The binder covers a largely hydrophobic patch of loops and helices on a RpiB/LacA/LacB family sugar-phosphate isomerase from an unclassified Spiroplasma. It is a 63-residue minibinder that meets this surface with its first two helices and the loop between them.

Target sequence: MKIAIGALNVSKEYYEELVKFIEKELKLTVSSKFVDENIVKVNKKINSLLENKFVDLAVMIEPFGIASFMIGSKNKNVICAPACDELTAKMTKRHNNSNLLIIASAITGLEMAKQISKNFLTTPYDGGRHQVRVDMLKSLLEGE

Starting binder: NEMARTMAEELIIALEAGSNLGNQIIQRGKSYFASDPKGLEIVEKLAKAKNPEEVRKILEEFQ

Modelled complex:
């Protein structure tokens, strides 16, 4: 599984902590990493990697999460996870077809972003919607 | 500051697309700047902007 992660410069520290979590705790390899000041440029790079199937999944980190959602939604090969949704709605409504996770770093705390990223990245790509729901339920039960 | 600039740039993108998602940008900005009176002043000006040019003028005012 190949992963890309992009971020805006203003979210760089948040991005670095999340990349560290993904590589060290989840033991996943991030094959493509981009940090840029230009929100359109970084999203176009991420969308291109997904469209051309150079990566299987991507995470985009930026303060408000809206422009990245709009840019990704214009691309038919990019299926955005609704990162702008509240966590509870995301945990209960998430579809397993999504290949781009957008994290609003000004709104979502880093520890919550780690949990969201774990669920997104460790969901079986070909496992279907039932496996996603089982994994989300296990995560909630383990947080008891 | 960088967060206000980023907020304004996202709002420009929403306005150019004719999208009502600009309202969500404003709501998130209000939440982020809730304890920052100078930031809230910028957010309130951005909330009144009707087009990308008005947003750009507000950006120039705040350096």
């Amino acid at each position: 599984m190949k992963i890309a992660i992009g971020a805006l410069n203003v979210s760089k520290e948040y991005y670095e902590e999340l990349v560290k979590f993904i590589e060290k705790e989840l033991k996943l390899t991030v094959s493509s990493k981009f940090v840029d000041e230009n929100i359109v440029k970084v999203n176009k790079k991420i969308n291109s990697l997904l469209e051309n199937k150079f990566v299987d999944l991507a995470v985009m980190i930026e303060p408000f999460g809206i422009a990245s959602f709009m840019i990704g939604s214009k691309n038919k090969n990019v299926i955005c996870a609704p990162a702008c949704d509240e966590l509870t709605a995301k945990m209960t409504k998430r579809h397993n077809n999504s290949n781009l996770l957008i994290i609003a770093s000004a709104i979502t705390g880093l520890e919550m972003a780690k949990q969201i990223s774990k669920n997104f990245l460790t969901t079986p790509y070909d496992g279907g919607r039932h496996q996603v729901r089982v994994d989300m339920l296990k995560s909630l039960l383990e947080g008891e | 500051n960088e967060m206000a600039r980023t907020m304004a740039e996202e709002l420009i993108i929403a306005l150019e697309a004719g999208s009502n998602l600009g309202n969500q940008i404003i709501q998130r900005g209000k939440s982020y700047f809730a304890s920052d009176p100078k930031g809230l002043e910028i957010v309130e000006k951005l909330a009144k902007a009707k087009n990308p040019e008005e947003v750009r003028k507000i950006l120039e005012e705040f350096q």

All structures here are computed, and so is every verdict on whether binding rises, falls or holds; nothing is measured. Each design is made from, and compared with, the best design so far. Mutations are always in the binder.

In the first helix, binder E2 rests against target V10, and in the second, I25 rests against target I66. Does changing E to F at position 2 and I to T at position 25 sacrifice binding strength? Yes, predicted strength drops, and the starting design stays. Both new residues only graze those partners, and binder I13 loses target A67. Smaller, more polar T may cover I66 poorly, though F2 could share the blame.

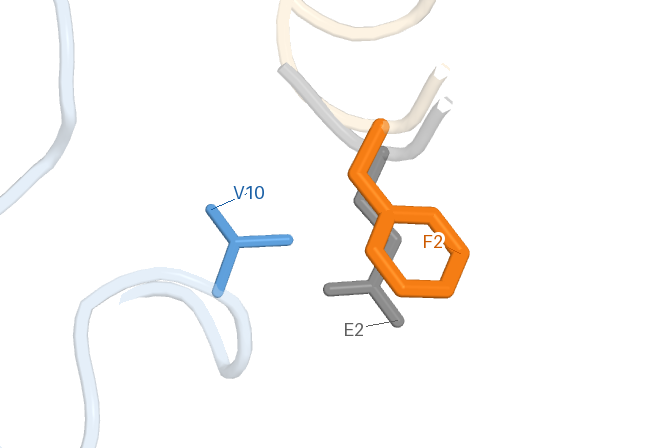
E to F at position 2 beside target V10, with the old side chain gray, the new one orange and the target blue. In every panel, a dashed line is a polar contact in that particular model; the text goes by what most predictions agree on, which may be fewer bonds.

Binder L21 lies against target F69 and M70, while R28 hydrogen-bonds to the backbone of target F64 and touches F64 and I107. After L to E at position 21 and R to Q at position 28, does the binder bind more or less avidly? Far less avidly, the prediction suggests, and the pair is dropped. No reliable complex emerges. A charge probably suits F69 and M70 badly, and Q may be too short to replace R.

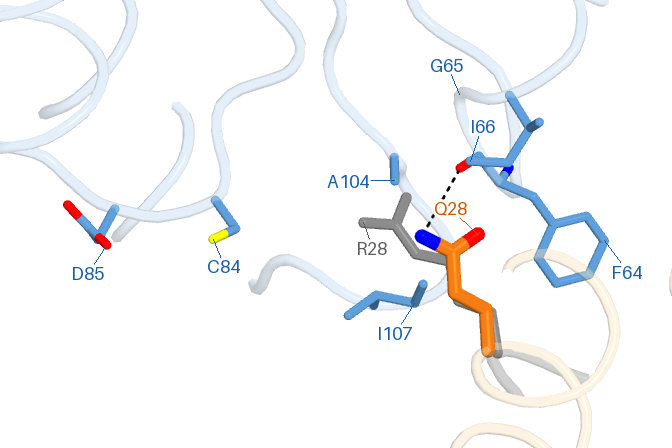
R to Q at position 28, with target residues including F64, I66 and I107.

Binder I13 touches target A67, and I25 touches target I66. Is I to L at both positions 13 and 25 a neutral change? No, it is predicted to be beneficial, and this becomes the best design so far. L13 meets target V40 instead of A67, and L25 reaches F64 as well as I66. The two amino acids are isomers, so the gain probably comes from shape, at either position or both.

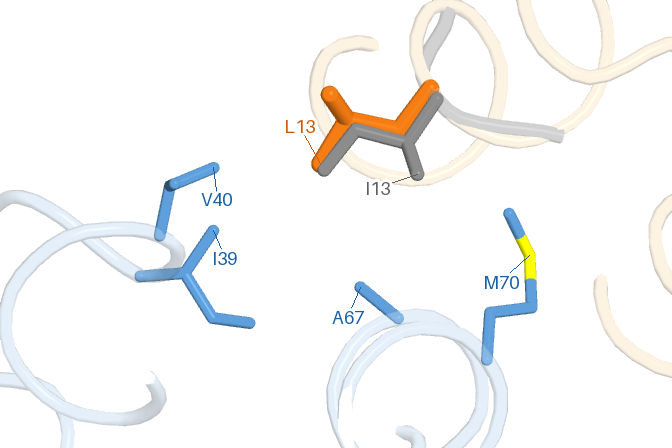
I to L at position 13, with target I39, V40, A67 and M70.

Binder M3 sits against target P63 and A106, A17 grazes target M70 and K74, and K38, in the third helix, has no lasting target contact. Does the binder bind better with M to I at position 3, A to L at position 17 and K to R at position 38? No, predicted binding is about the same, and none is kept. I3 touches target V10, P63 and F64, L17 settles against M70 and K74, and R38 stays clear. Binder L13 trades target V40 for A67, M70 and I71, while T6 loses F64. Gains and losses may cancel.

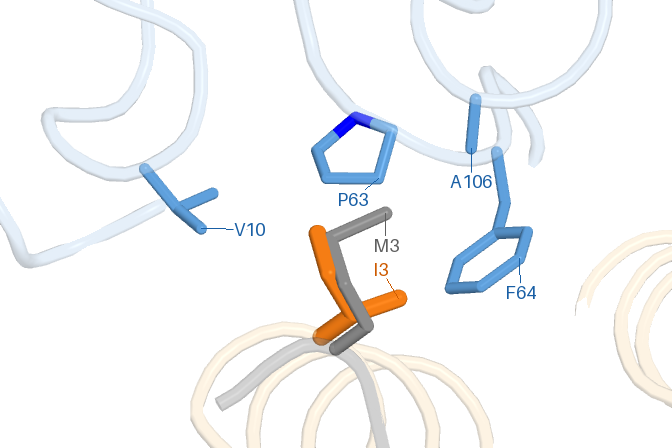
M to I at position 3, with target V10, P63, F64 and A106.

Binder E10 touches target I39, F64 and A67 and hydrogen-bonds to the backbone of I66 and A67, although it lies near the like-charged target E62. L21 covers target F69 and M70. Does E to R at position 10, with L to E at position 21, sacrifice binding strength? Yes, the predicted loss is large, and both are discarded. The binder cannot be placed with confidence. R might complement E62, but it cannot accept hydrogen bonds as E does, and E21 again brings charge to a greasy spot.

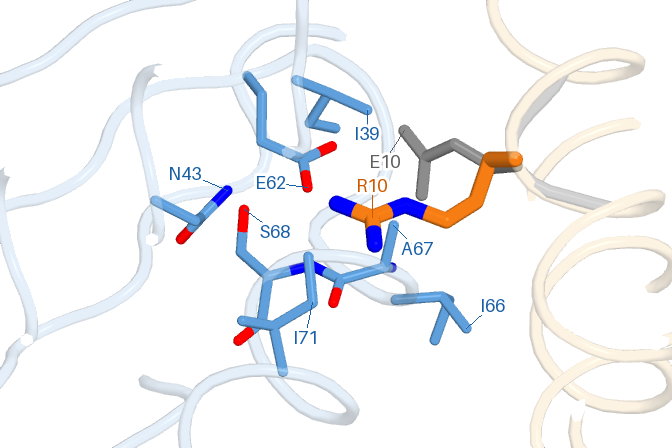
E to R at position 10, overlaid on the earlier design's pose, with target residues including E62, I66 and A67.

Binder E10 holds the backbone of target I66 and A67, and L13 touches target V40. After E to N at position 10 and L to V at position 13, is binding more or less avid? Much less avid, by prediction, so neither stays. N10 keeps those backbone bonds and adds one to target E62, but loses I39 and F64. V13 moves to target A67 and I71, and binder A14 loses M70. Hydrogen bonds alone seem insufficient: the reach or charge of E may matter, as may the bulk of L13.

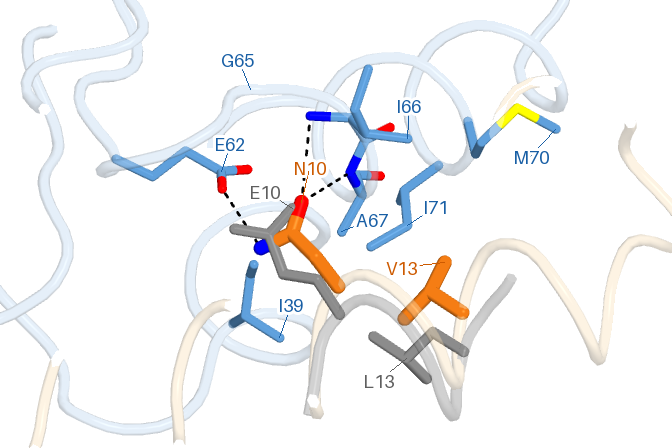
E to N at position 10 and L to V at position 13, with target residues including I39, E62, I66, A67 and I71.

In the second helix, binder R28 bonds to the backbone of target F64 and now touches F64, I66 and I107. G29 grazes F64, and Y32 meets target A106. Are R to N at position 28, G to D at position 29 and Y to L at position 32 neutral together? No, they are predicted to be severely detrimental and are left behind. No dependable binding geometry is found. N probably lacks the reach of R, and D puts charge near an aromatic ring, but the effects cannot be separated.

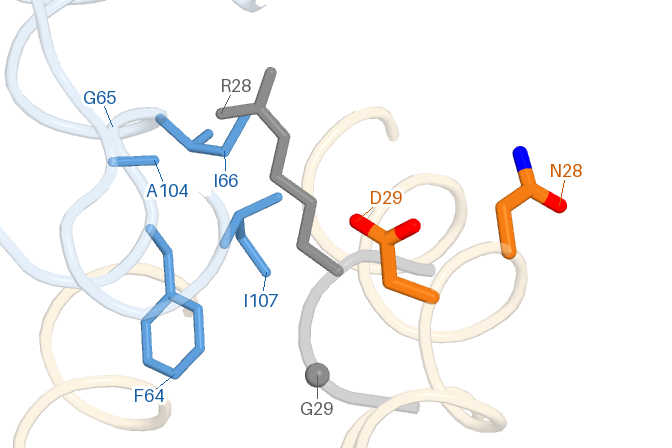
R to N at position 28 and G to D at position 29, overlaid on the earlier design's pose, with target residues including F64, I66 and I107.

Binder E2 touches target V10, and Y32 touches target A106. Does the binder bind better with E to K at position 2 and Y to I at position 32? No, it is predicted to bind worse, and the pair is set aside. K2 only brushes V10, yet I32 touches target F64, A106 and I107, and binder M3 gains F64. The contacts do not readily explain the decline.

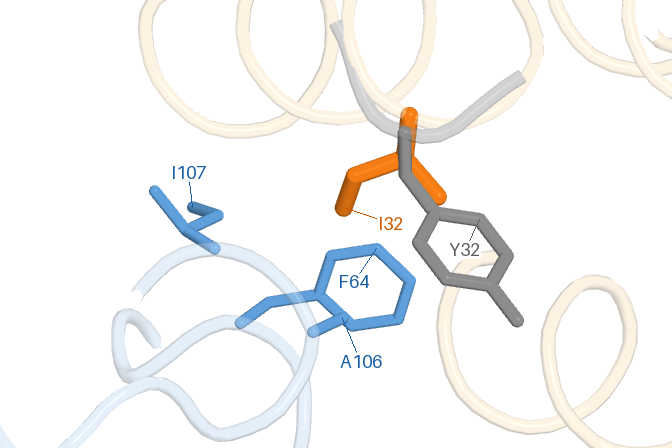
Y to I at position 32, with target F64, A106 and I107.

Binder L25 lies against target F64 and I66, beside R28 with its bond to the F64 backbone. Does L to F at position 25, with R to L at position 28, sacrifice binding strength? Yes, heavily in the prediction, and neither is retained. The modelled complex becomes uncertain. An L side chain cannot make the hydrogen bond, and the F ring may crowd the site.

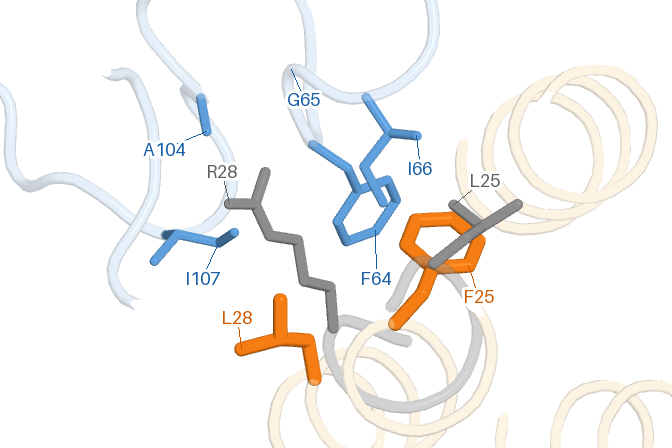
L to F at position 25 and R to L at position 28, with target residues including F64, I66 and I107.

Binder A17 brushes target M70 and K74, and L21 covers F69 and M70. After A to G at position 17 and L to N at position 21, does the binder hold on more or less avidly? Less avidly, it seems from the model, so the best design so far stands. G17 has no lasting contact, and N21 keeps only M70. Polar N probably covers this patch poorly, and G may also loosen the helix.

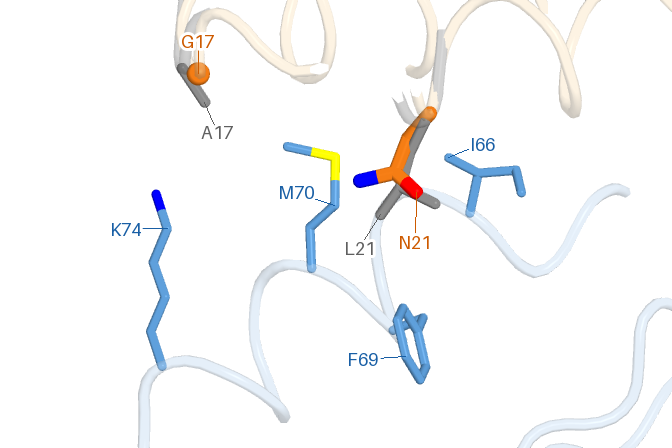
A to G at position 17 and L to N at position 21, with target I66, F69, M70 and K74.

Binder M3 meets target P63 and A106, and L21 meets F69 and M70. Is M to F at position 3, with L to M at position 21, neutral for binding? Yes, it is predicted to be neutral, and it is not adopted. Both keep their partners, with F3 adding target V10 and F64 and M21 adding I66, but binder T6 and E10 lose F64. Both positions appear to tolerate another hydrophobic side chain.

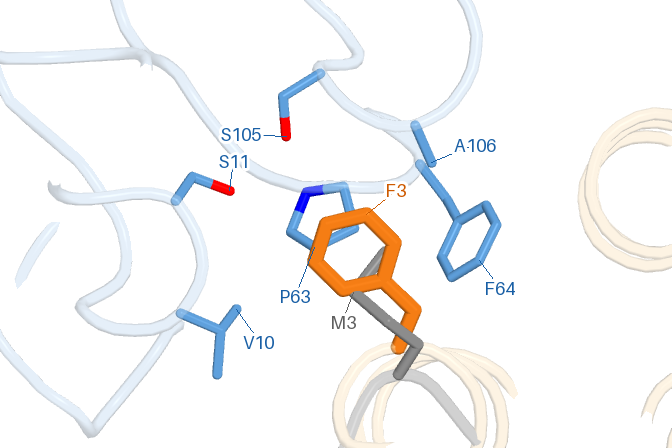
M to F at position 3, with target residues including V10, P63, F64 and A106.

Binder T6 touches target P63 and F64, E10 bonds to the backbone of I66 and A67, and S19, in the loop, touches target M70. Does the binder bind better with T to Y at position 6, E to H at position 10 and S to W at position 19? No, far worse by prediction, and all are rejected. No trustworthy placement results. The rings may be too bulky, and H lacks the carboxylate of E.

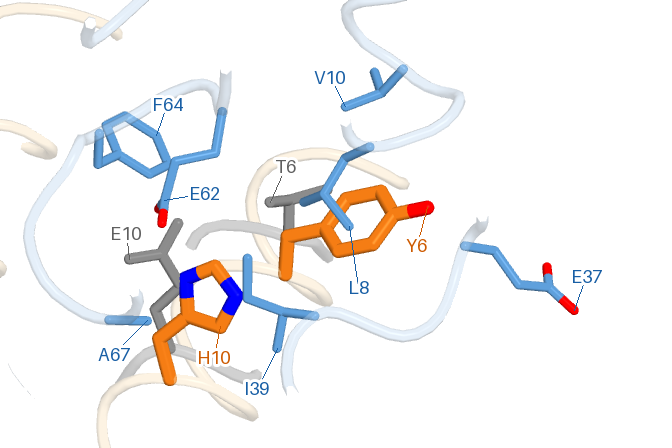
T to Y at position 6 and E to H at position 10, with target residues including L8, I39, E62, F64 and A67.

Binder T6 lies against target P63 and F64, M7 against F64, and Y32 against A106. Do T to V at position 6, M to L at position 7 and Y to H at position 32 sacrifice binding strength? No, predicted strength improves, giving a new best design so far. V6 adds target L8, L7 keeps F64, and H32 adds F64. V replaces the hydroxyl of T with a methyl, which plausibly suits these nonpolar neighbors, though no single mutation can be credited.

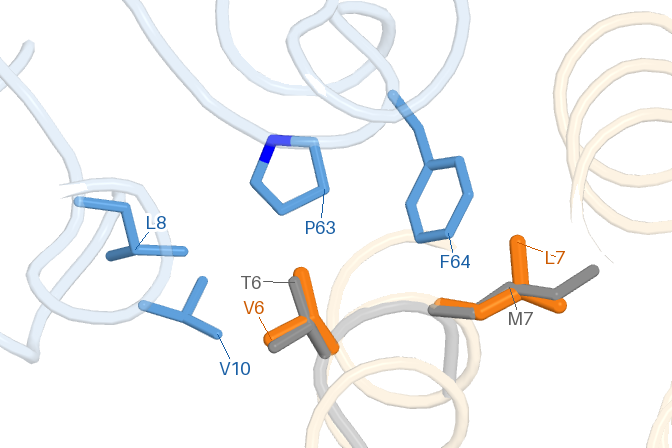
T to V at position 6 and M to L at position 7, with target L8, V10, P63 and F64.

Binder L25 touches target F64 and I66, and H32 touches F64 and A106. After L to K at position 25 and H to Y at position 32, is binding more or less avid? Far less avid, the computation suggests, and both are dropped. The binder's position becomes unreliable. Since Y32 is compatible with earlier modelled complexes, the likelier cause is the charge of K against hydrophobic residues.

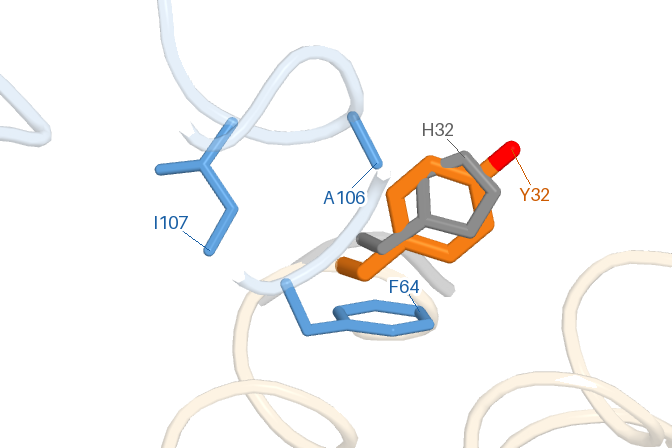
H to Y at position 32, with target F64, A106 and I107.

Binder M3 touches target P63 and A106, while E10 touches I39, F64 and A67 and bonds to the target backbone. Is M to V at position 3, with E to L at position 10, a neutral change? No, it is predicted to be strongly detrimental and is not kept. No convincing complex forms in the model. Position 3 has tolerated I and F, so suspicion falls on L10, which cannot make the hydrogen bonds.

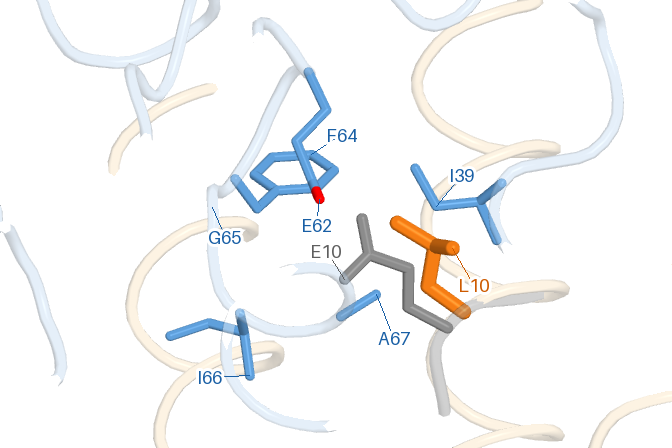
E to L at position 10, with target residues including I39, E62, F64, I66 and A67.

Neither binder A4, in the first helix, nor I42, in the third, makes lasting contact with the target. Does the binder bind better with A to L at position 4 and I to A at position 42? Yes, better in the prediction, and this becomes the best design so far. The new residues also stay off the target, so contacts do not explain the gain. The binder's own helices may fit together differently.

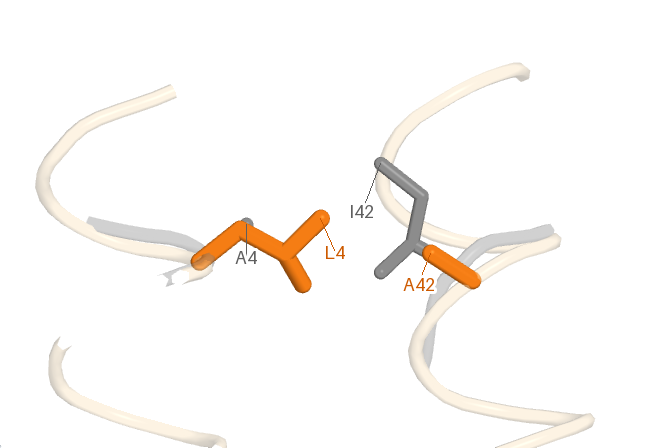
A to L at position 4 and I to A at position 42, with no target residue near enough to draw.

Binder Q24 touches target I66, and L25 touches F64 and I66. Does Q to L at position 24, with L to V at position 25, sacrifice binding strength? No, predicted strength is preserved, but without a gain the pair is not adopted. Both still touch I66, although position 25 loses F64 and binder S19 loses M70. The more hydrophobic L24 may offset the smaller V25.

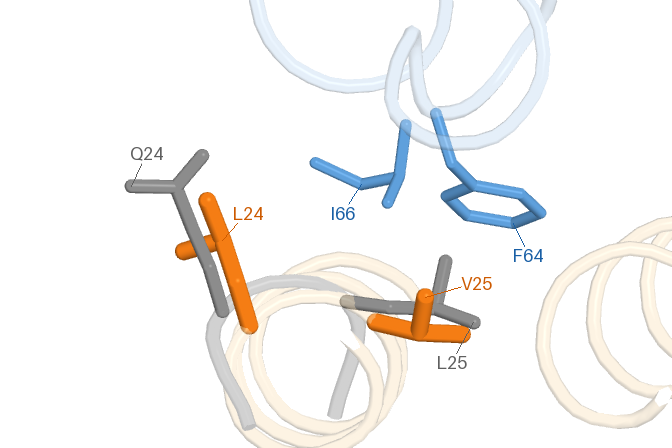
Q to L at position 24 and L to V at position 25, with target F64 and I66.

The best design overall carries L4, V6, L7, L13, L25, H32 and A42. It has a confidently modelled interface and is predicted to bind far better than the start.

Final binder: NEMLRVLAEELILALEAGSNLGNQLIQRGKSHFASDPKGLEAVEKLAKAKNPEEVRKILEEFQ

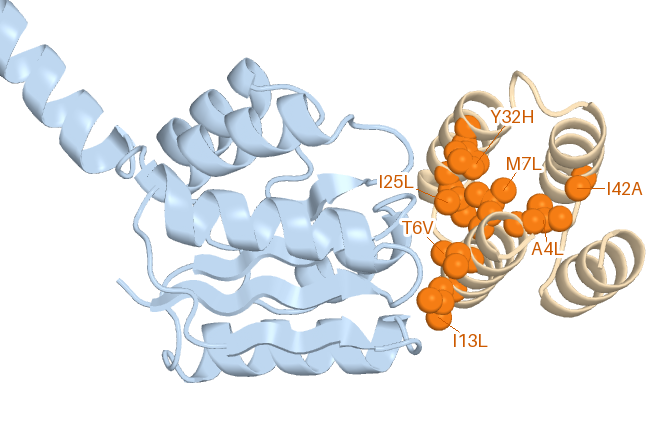
The whole final complex, with the target pale blue, the binder pale orange and side chains that differ from the start as orange spheres.

The predictions favor a binder that surrounds target F64 and covers I66, F69 and M70 with moderately sized hydrophobic side chains. That means V at binder position 6, L at 7 and 13, L or M at 21, and L at 25, where V is tolerated alongside L24. Position 3 accepts M, I or F near target P63, and H at 32 fits beside F64 and A106.

The predictions also favor keeping two charged residues that bond to the target backbone: binder E10, at I66 and A67, despite nearby target E62, and binder R28, at F64. Every design replacing either is predicted to bind far worse, though each carries other mutations too. With the same caveat, the results argue against polar or charged residues at 21 and 25, against adding bulky rings at 6 and 25, and against F or K at 2. Extra contacts do not by themselves improve predicted binding, while positions off the interface, such as 4 and 42, can still matter.